A binder for this site had to cover a hydrophobic patch of leucine, isoleucine, valine and methionine while accommodating the polar and charged side chains around it, all displayed on helices and a short loop. The target was the co-chaperone DjlA N-terminal domain-containing protein of Pseudochryseolinea flava, and the binder was a nanobody. All structures and binding effects described here came from computation rather than measurement.

Target sequence: MSIVMDLMKIFKTDTEGIRRSHVKNLVTVAMADGEVDRDEWSLLVTIAKRLGVSEDEITTIRNNPDGVQFVPPKKYEDRVQQLQDLVSVMTIDSLINLRELELCKKISLRLDILPQMVDEILERNFSRT

Starting nanobody: EVQLVESGGGLVQPGGSLRLSCAASGRTSSIIASGWFRQAPGKGRELVASISGSGGSTYYPDSVEGRFTISRDNAKRMVYLQMNSLRAEDTAVYYCAAHVRLGGGILAGYWGQGTQVTVSS

The two are predicted to dock like this:
């Protein structure tokens, strides 16, 4: 293995870590009740593909979530975008599940986002009809 | 934009109290929520208290609940953190934060420079 390949692996792992961490959080919210809702899964796959995470990678993460470390993005706006994605998965059927809400607020804390922002994002999503 | 300036940090013995203050200036009417984060050396940043812009909602993690109280005075553009029964593990830099609604539905966050709290005998 060349030194160039080792350096590329290190840099790719940092970016990949942020994406994998977000996909794990999306899976955690989608599976909060122990069941995978088809609409939640479809939206999750759509979001993950926009992030450059393949469906094979999503399946790997779903099968071994303990292998994925929490890695938040550095920029606040990217953290807010992750939280908006989580809220979108939670609200896809227009119902609010209390377990999913608590998980979104727990994840917001790990993103250094005030939990009242989850409530703000929810209010915006339901007010845009 | 919102500017935040913390004050009130210092050295205190275990069991003591401190009151942190956060003065806000700029477009403070756009603030949706305010809070306090702390960061100890070599550790990640941790939320210790938050309060809605109206003051109607507060949050505390288990590690500080019952010991810390967040409050706000919107007329004075101030947010306060009363810290009681301080422990050595409360030693950290404390940052005031405000989350705001900008035009076009954009959400933004602002932080102060931080104030040091040291709990040592």
């Amino acid at each position: 293995m060349s030194i160039v390949m080792d350096l590329m692996k290190i840099f790719k792992t940092d970016t990949e870590g942020i994406r994998r961490s977000h996909v794990k959080n999306l899976v955690t919210v989608a599976m909060a009740d122990g069941e995978v809702d088809r609409d939640e899964w479809s939206l999750l796959v759509t979001i993950a593909k926009r992030l450059g995470v393949s469906e094979d990678e999503i399946t790997t993460i779903r099968n071994n979530p303990d292998g994925v470390q929490f890695v938040p993005p550095k920029k606040y706006e990217d953290r807010v975008q992750q939280l908006q994605d989580l809220v979108s998965v939670m609200t896809i059927d227009s119902l609010i599940n209390l377990r999913e809400l608590e998980l979104c607020k727990k994840i917001s804390l790990r993103l250094d986002i005030l939990p009242q922002m989850v409530d703000e994002i929810l209010e915006r999503n339901f007010s845009r009809t | 934009e919102v500017q935040l300036v913390e004050s009130g940090g210092g050295l205190v013995q275990p069991g003591g109290s401190l009151r942190l203050s956060c003065a806000a200036s700029g477009r403070t009417s756009s603030i949706i929520a305010s809070g306090w984060f702390r960061q100890a050396p070599g550790k990640g940043r941790e939320l210790v208290a938050s309060i809605s812009g109206s003051g109607g909602s507060t949050y505390y993690p288990d590690s500080v609940e019952g010991r810390f109280t967040i409050s706000r005075d919107n007329a004075k553009r101030m947010v306060y953190l009363q810290m009681n029964s301080l422990r050595a593990e409360d030693t950290a830099v404390y940052y005031c934060a405000a989350h705001v609604r900008l035009g076009g539905g954009i959400l933004a966050g602002y932080w102060g420079q931080g104030t040091q709290v040291t709990v040592s005998s």

Residues are numbered sequentially along each chain, not by an antibody scheme. Each round altered the working design, the best nanobody so far, and was judged against it.

Round 1 put phenylalanine in place of Ile51, glycine in place of Ser57, serine in place of Arg101 and glycine in place of Leu107. Bearing these substitutions, the nanobody was predicted to bind far less strongly. In CDR3, Arg101 had formed a salt bridge with the target's Glu120, and Leu107 had rested against target Val80, Met117 and Arg124. Removing those side chains plausibly did the damage, but the variant could not be placed reliably on the target, and no substitution was isolated.

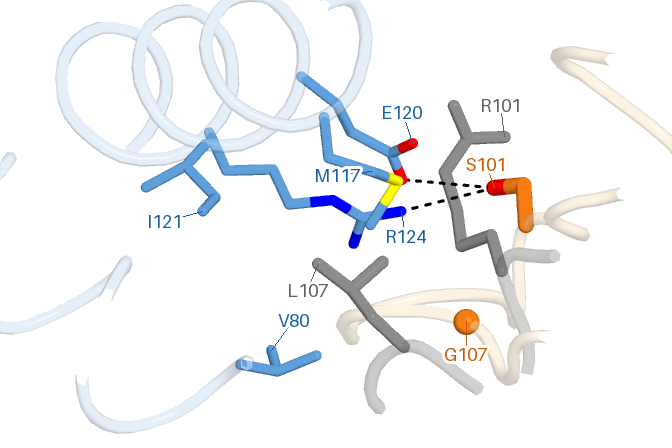
Glycine in place of Leu107 and serine in place of Arg101 near target Val80, Met117, Glu120 and Arg124, with old side chains gray, new ones orange and target residues blue. The close-ups each come from a single predicted structure, whose polar contacts are dashed; only those that persist from model to model count as bonds in the text.

Round 2 tried glutamate in place of Ser52, and the computed verdict was reduced binding. Either side chain at this CDR2 position only grazed the target's Gln116, and the binder's Ile32 gained contact with target Met117. The contacts did not explain the loss.

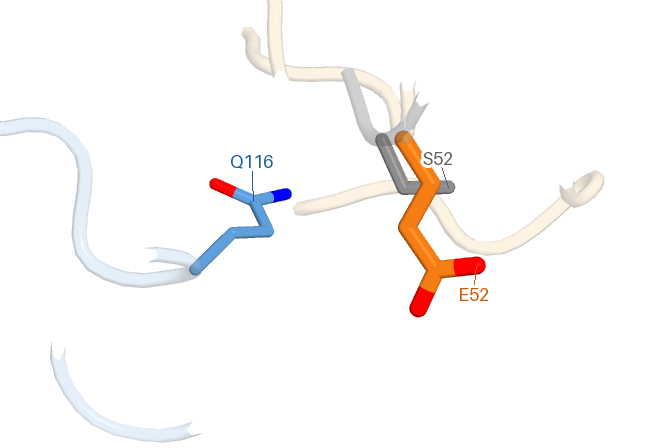
Glutamate in place of Ser52, beside target Gln116.

In round 3, the variant with glutamate in place of Ala108, set against the working design, was modelled as a roughly equivalent binder. This CDR3 position stayed at the fringe of the target's Tyr76, perhaps leaving room for a charge. Contacts shifted elsewhere, including loss of the hydrogen bond from the binder's Gly105 backbone to target Arg124, with little net effect. The starting design was kept.

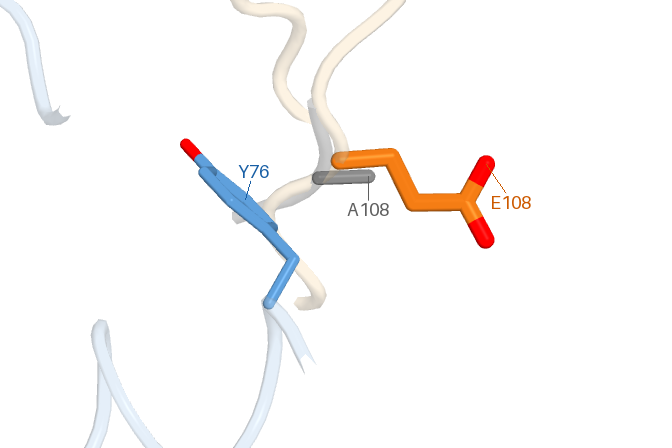
Glutamate in place of Ala108, beside target Tyr76.

Round 4 combined threonine in place of Ser34 with valine in place of Tyr59, and the predicted change in binding was an increase. In CDR2, the tyrosine had lain against the target's Leu109 and Pro115, whereas valine kept only Pro115. Position 34, in CDR1, still just brushed target Leu114. Elsewhere the binder's Ser57 gained a hydrogen bond to target Gln116 and its Ile32 reached target Met117, while some framework packing was lost. The nanobody may have settled into a better fit, though neither substitution could be credited alone. Both entered the working design.

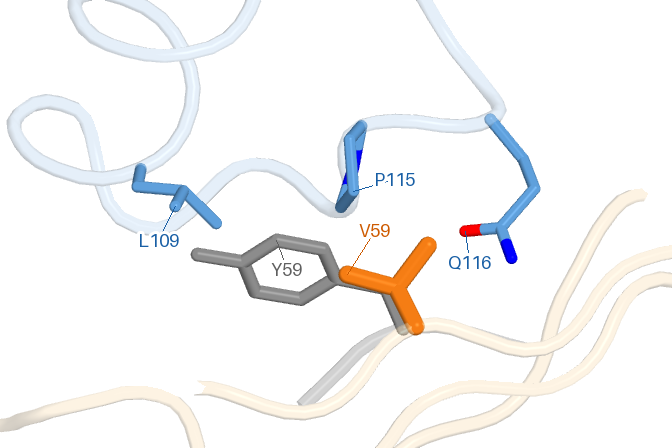
Valine in place of Tyr59, with target Leu109, Pro115 and Gln116.

Round 5 introduced valine in place of Ile51, alanine in place of Ser52, lysine in place of Arg101 and arginine in place of Gly105. Where these were made, predicted affinity fell steeply. Lysine preserved the salt bridge to target Glu120, and positions 51 and 52 remained peripheral. Arg105, however, gave up the backbone hydrogen bond to target Arg124 and brought a positive charge close to target Arg128. Repulsion was a likely contributor, although the binder's Ser57 also lost a hydrogen bond to target Gln116.

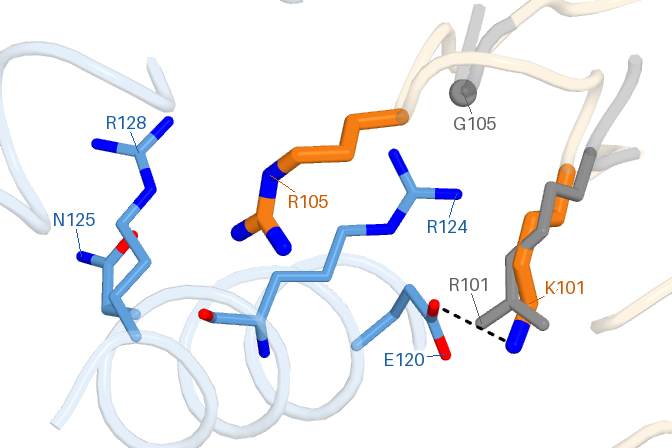
Lysine in place of Arg101 and arginine in place of Gly105, with target Glu120, Arg124 and Arg128.

Bearing asparagine in place of His99, the round 6 nanobody was predicted to bind more strongly. This CDR3 histidine had hydrogen-bonded to the target's Tyr76 and Leu114 backbone. Asparagine kept those bonds and still lay against target Leu114 and Met117, while shedding the ring's packing with Tyr76 and Ile113. A smaller polar group apparently met the same partners more comfortably. Asn99 was carried forward.

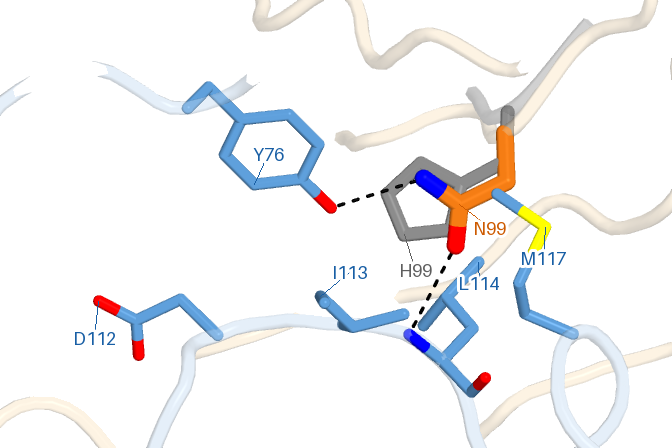
Asparagine in place of His99, among target Tyr76, Ile113, Leu114 and Met117.

In round 7, the computed verdict on glycine in place of Ser57 was essentially unchanged binding. The serine had hydrogen-bonded to the target's Gln116 through its backbone and side chain, whereas glycine hardly reached it. Such bonds can be worth little when water offers an alternative partner, which may have been the case here. The working design retained serine.

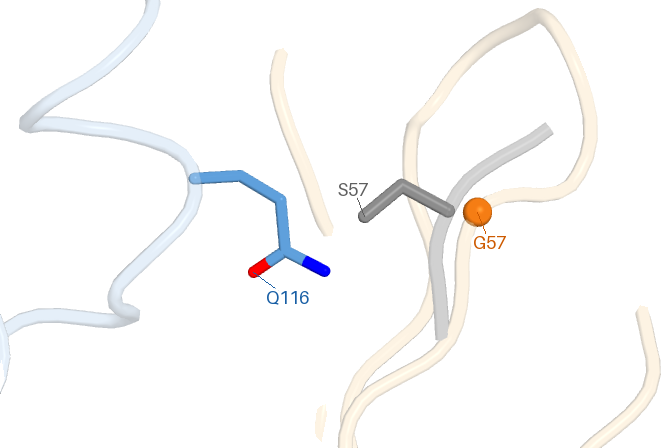
Glycine in place of Ser57, beside target Gln116.

The round 8 variant, with glutamine in place of Ile32, was modelled as a weaker binder than the working design. Glutamine still leaned on the target's Glu120, but the binder's neighboring Ala33 came away from target Leu114, and its Ser57 stopped hydrogen-bonding to target Gln116. The branched, hydrophobic isoleucine may have helped to seat CDR1.

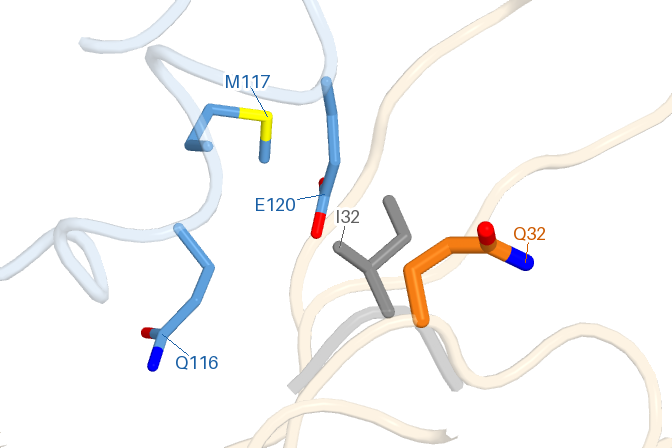
Glutamine in place of Ile32, with target Gln116, Met117 and Glu120.

Round 9 paired phenylalanine in place of Leu107 with methionine in place of Ala108, and the predicted change in binding was a decrease. The leucine had by then been lying against the target's Met117, Ile121 and Arg124; the ring instead covered Val80, Met117, Glu120 and Arg124. Methionine only skimmed target Tyr76, and the binder's Gly105 lost its backbone bond to target Arg124. Adjacent bulky residues may have strained CDR3, but their effects could not be separated.

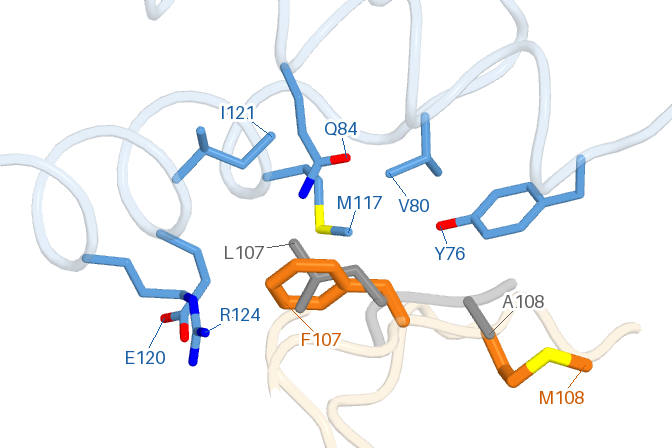
Phenylalanine in place of Leu107 and methionine in place of Ala108, with target Tyr76, Val80, Met117 and Arg124.

Where round 10 put asparagine in place of Ile32, predicted affinity dropped sharply. The isoleucine had pressed against the target's Glu120, while asparagine made only glancing contact there and with Gln116 and Met117. As with glutamine, the binder's Ala33 left target Leu114 and its Ser57 lost its bonds to Gln116. New contact between framework Arg45 and target Asp112 did not compensate. The shorter amide probably cost more because it also surrendered the packing on Glu120.

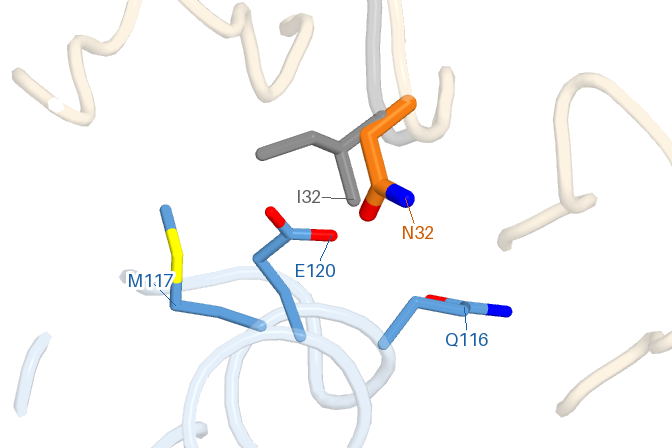
Asparagine in place of Ile32, with target Gln116, Met117 and Glu120.

Round 11 brought serine in place of Ala33, histidine in place of Ser50, methionine in place of Ser57 and glycine in place of Leu107. With these substitutions, the nanobody was expected to bind far less strongly. The small residues at 33, 50 and 57 had all met the target's Gln116, so larger ones may have crowded it, while glycine again removed the side chain covering target Met117. No dependable model of the complex emerged to test either idea.

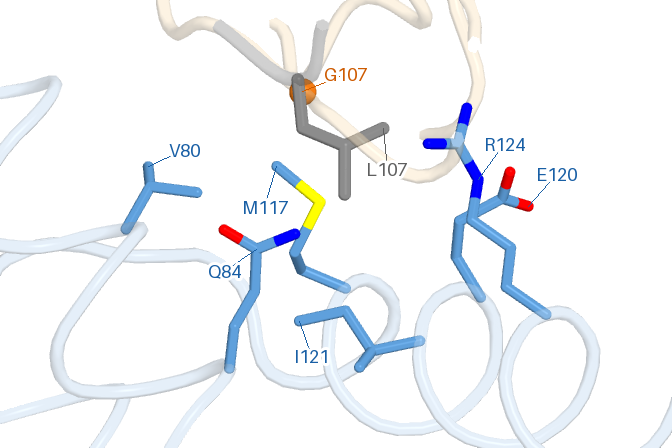
Glycine in place of Leu107, with the variant laid onto the earlier design's pose near target Val80, Met117, Ile121 and Arg124.

In round 12, the computed verdict on lysine in place of Ile32 together with valine in place of Asn99 was reduced binding. Valine retained contact with the target's Leu114 and Met117 but could not supply the hydrogen bonds to Tyr76 and the Leu114 backbone. Lysine lay along target Glu120 without forming a salt bridge, and the binder's Ala33 and Ser57 suffered the same losses as with earlier replacements of Ile32. Either substitution could have been responsible.

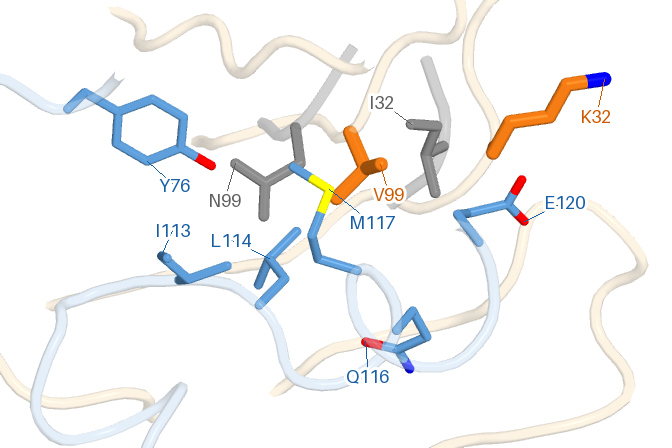
Valine in place of Asn99 and lysine in place of Ile32, with target Tyr76, Leu114, Met117 and Glu120.

The round 13 variant carried glycine in place of Ser50 and threonine in place of Ser52; set against the working design, it was predicted to be a much weaker binder. Ser50 had hydrogen-bonded to the target's Gln116, which Ser52 scarcely touched. Losing the hydroxyl at 50 was the more obvious suspect, but the variant's binding orientation was uncertain, and round 2 had shown that position 52 could matter too.

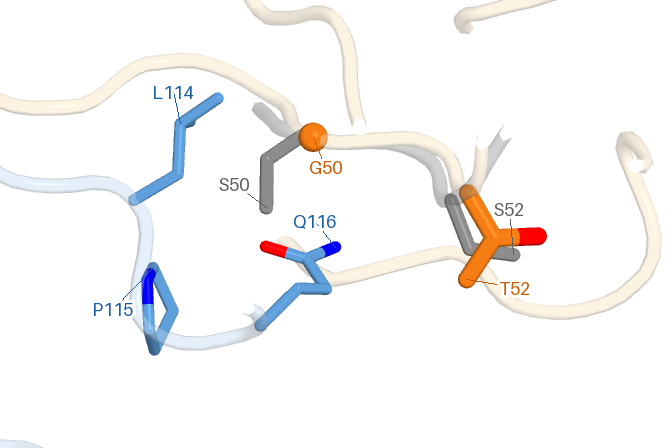
Glycine in place of Ser50 and threonine in place of Ser52, with target Leu114, Pro115 and Gln116.

Round 14 put leucine in place of Thr34, lysine in place of Ser57, leucine in place of Gly105 and valine in place of Ile106. The predicted change in binding was a large decrease. Lysine traded a side-chain hydrogen bond with the target's Gln116 for a salt bridge with its Asp119, but also approached the like charge of target Lys105. The binder's Leu105 kept the backbone bond to target Arg124 and added packing, while positions 34 and 106 stayed marginal. Repulsion or the loss of glycine's flexibility may have outweighed the gains, though the contacts did not account for so large a fall.

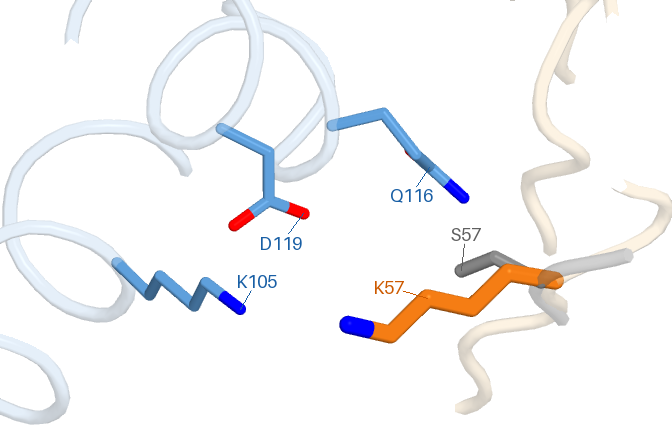
Lysine in place of Ser57, with target Lys105, Gln116 and Asp119.

Round 15 introduced leucine in place of Ile32, glutamine in place of Ser50, lysine in place of Asn99 and aspartate in place of Ile106. Where these were made, computed affinity plunged. Asn99 had fitted against the target's Tyr76, Leu114 and Met117, probably an awkward space for a long, positive side chain, and the contacts of Ser50 with target Gln116 and Ile32 with target Glu120 were also put at risk. Without a trustworthy bound structure, the cause remained open.

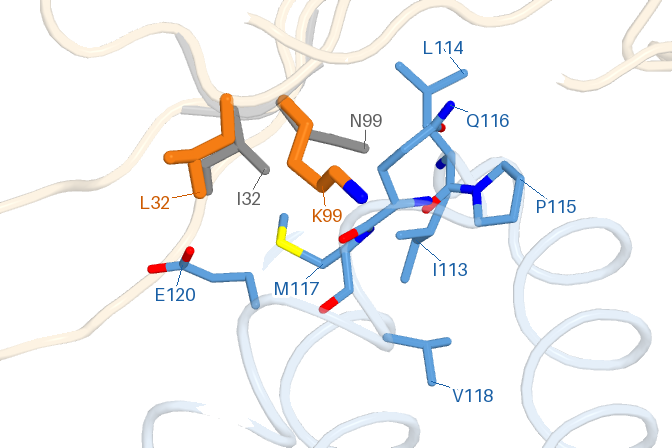
Lysine in place of Asn99 and leucine in place of Ile32, with the variant superimposed on the earlier design's pose near target Leu114, Gln116, Met117 and Glu120.

Round 16 combined isoleucine in place of Thr34, glycine in place of Ser57, aspartate in place of Asn99 and phenylalanine in place of Leu107. Bearing these substitutions, the nanobody was predicted to bind more strongly. Aspartate, similar in size to asparagine, kept the hydrogen bonds to the target's Tyr76 and Leu114 backbone and packed against Tyr76. Phenylalanine spread over target Val80, Met117, Glu120 and Arg124, Gly57 held a backbone bond to target Gln116, and Ile34 remained at the edge of target Leu114. The binder's Arg45 gained a salt bridge to target Asp112 and its Ser50 regained contact with Leu114, although its Gly105 lost the bond to Arg124. The same phenylalanine contacts had accompanied a loss in round 9, so the credit belonged to the combination, which became the working design.

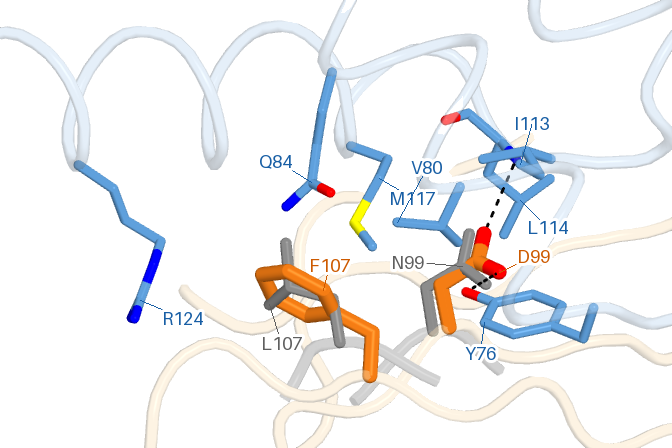
Phenylalanine in place of Leu107 and aspartate in place of Asn99, with target Tyr76, Val80, Leu114, Met117 and Arg124.

That design was the best overall and was predicted to bind far better than the starting nanobody, with a confidently modelled interface. It differed from the start by Ile34, Gly57, Val59, Asp99 and Phe107.

Final nanobody: EVQLVESGGGLVQPGGSLRLSCAASGRTSSIIAIGWFRQAPGKGRELVASISGSGGGTVYPDSVEGRFTISRDNAKRMVYLQMNSLRAEDTAVYYCAADVRLGGGIFAGYWGQGTQVTVSS

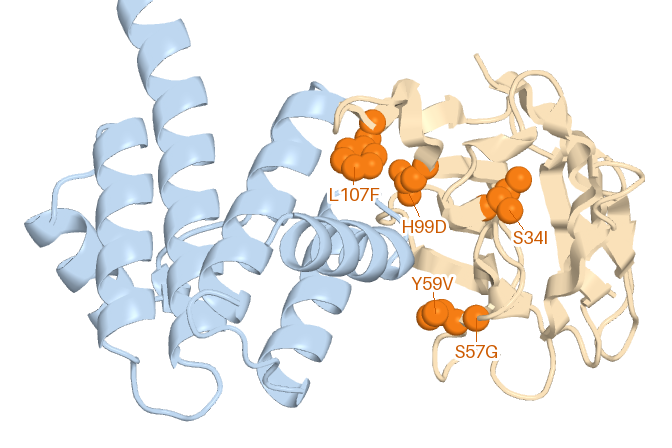
The whole final complex, with the target pale blue, the binder pale orange and side chains that differ from the start as orange spheres.

Taken together, the predictions favored a binder that covered the target's Leu114 and Met117 while satisfying the polar groups beside them. Binder position 99 did best with a compact hydrogen-bond acceptor, asparagine or aspartate, facing target Tyr76 and the Leu114 backbone. Position 107 suited a large hydrophobic side chain, leucine or phenylalanine, and position 32 favored isoleucine over the amides. The best designs also kept small Ala33 and Ser50 at target Gln116, Val59 on target Pro115, Arg101 paired with target Glu120, and framework Phe37 and Leu47 against the stretch from target Leu109 to Pro115.

The predictions argued against polar replacements for Ile32 and against glutamate at 52. More tentatively, since these came only in combinations, they disfavored glycine at 107, replacing Ser50, valine or lysine at 99, and new positive charges near the target's Lys105 or Arg128.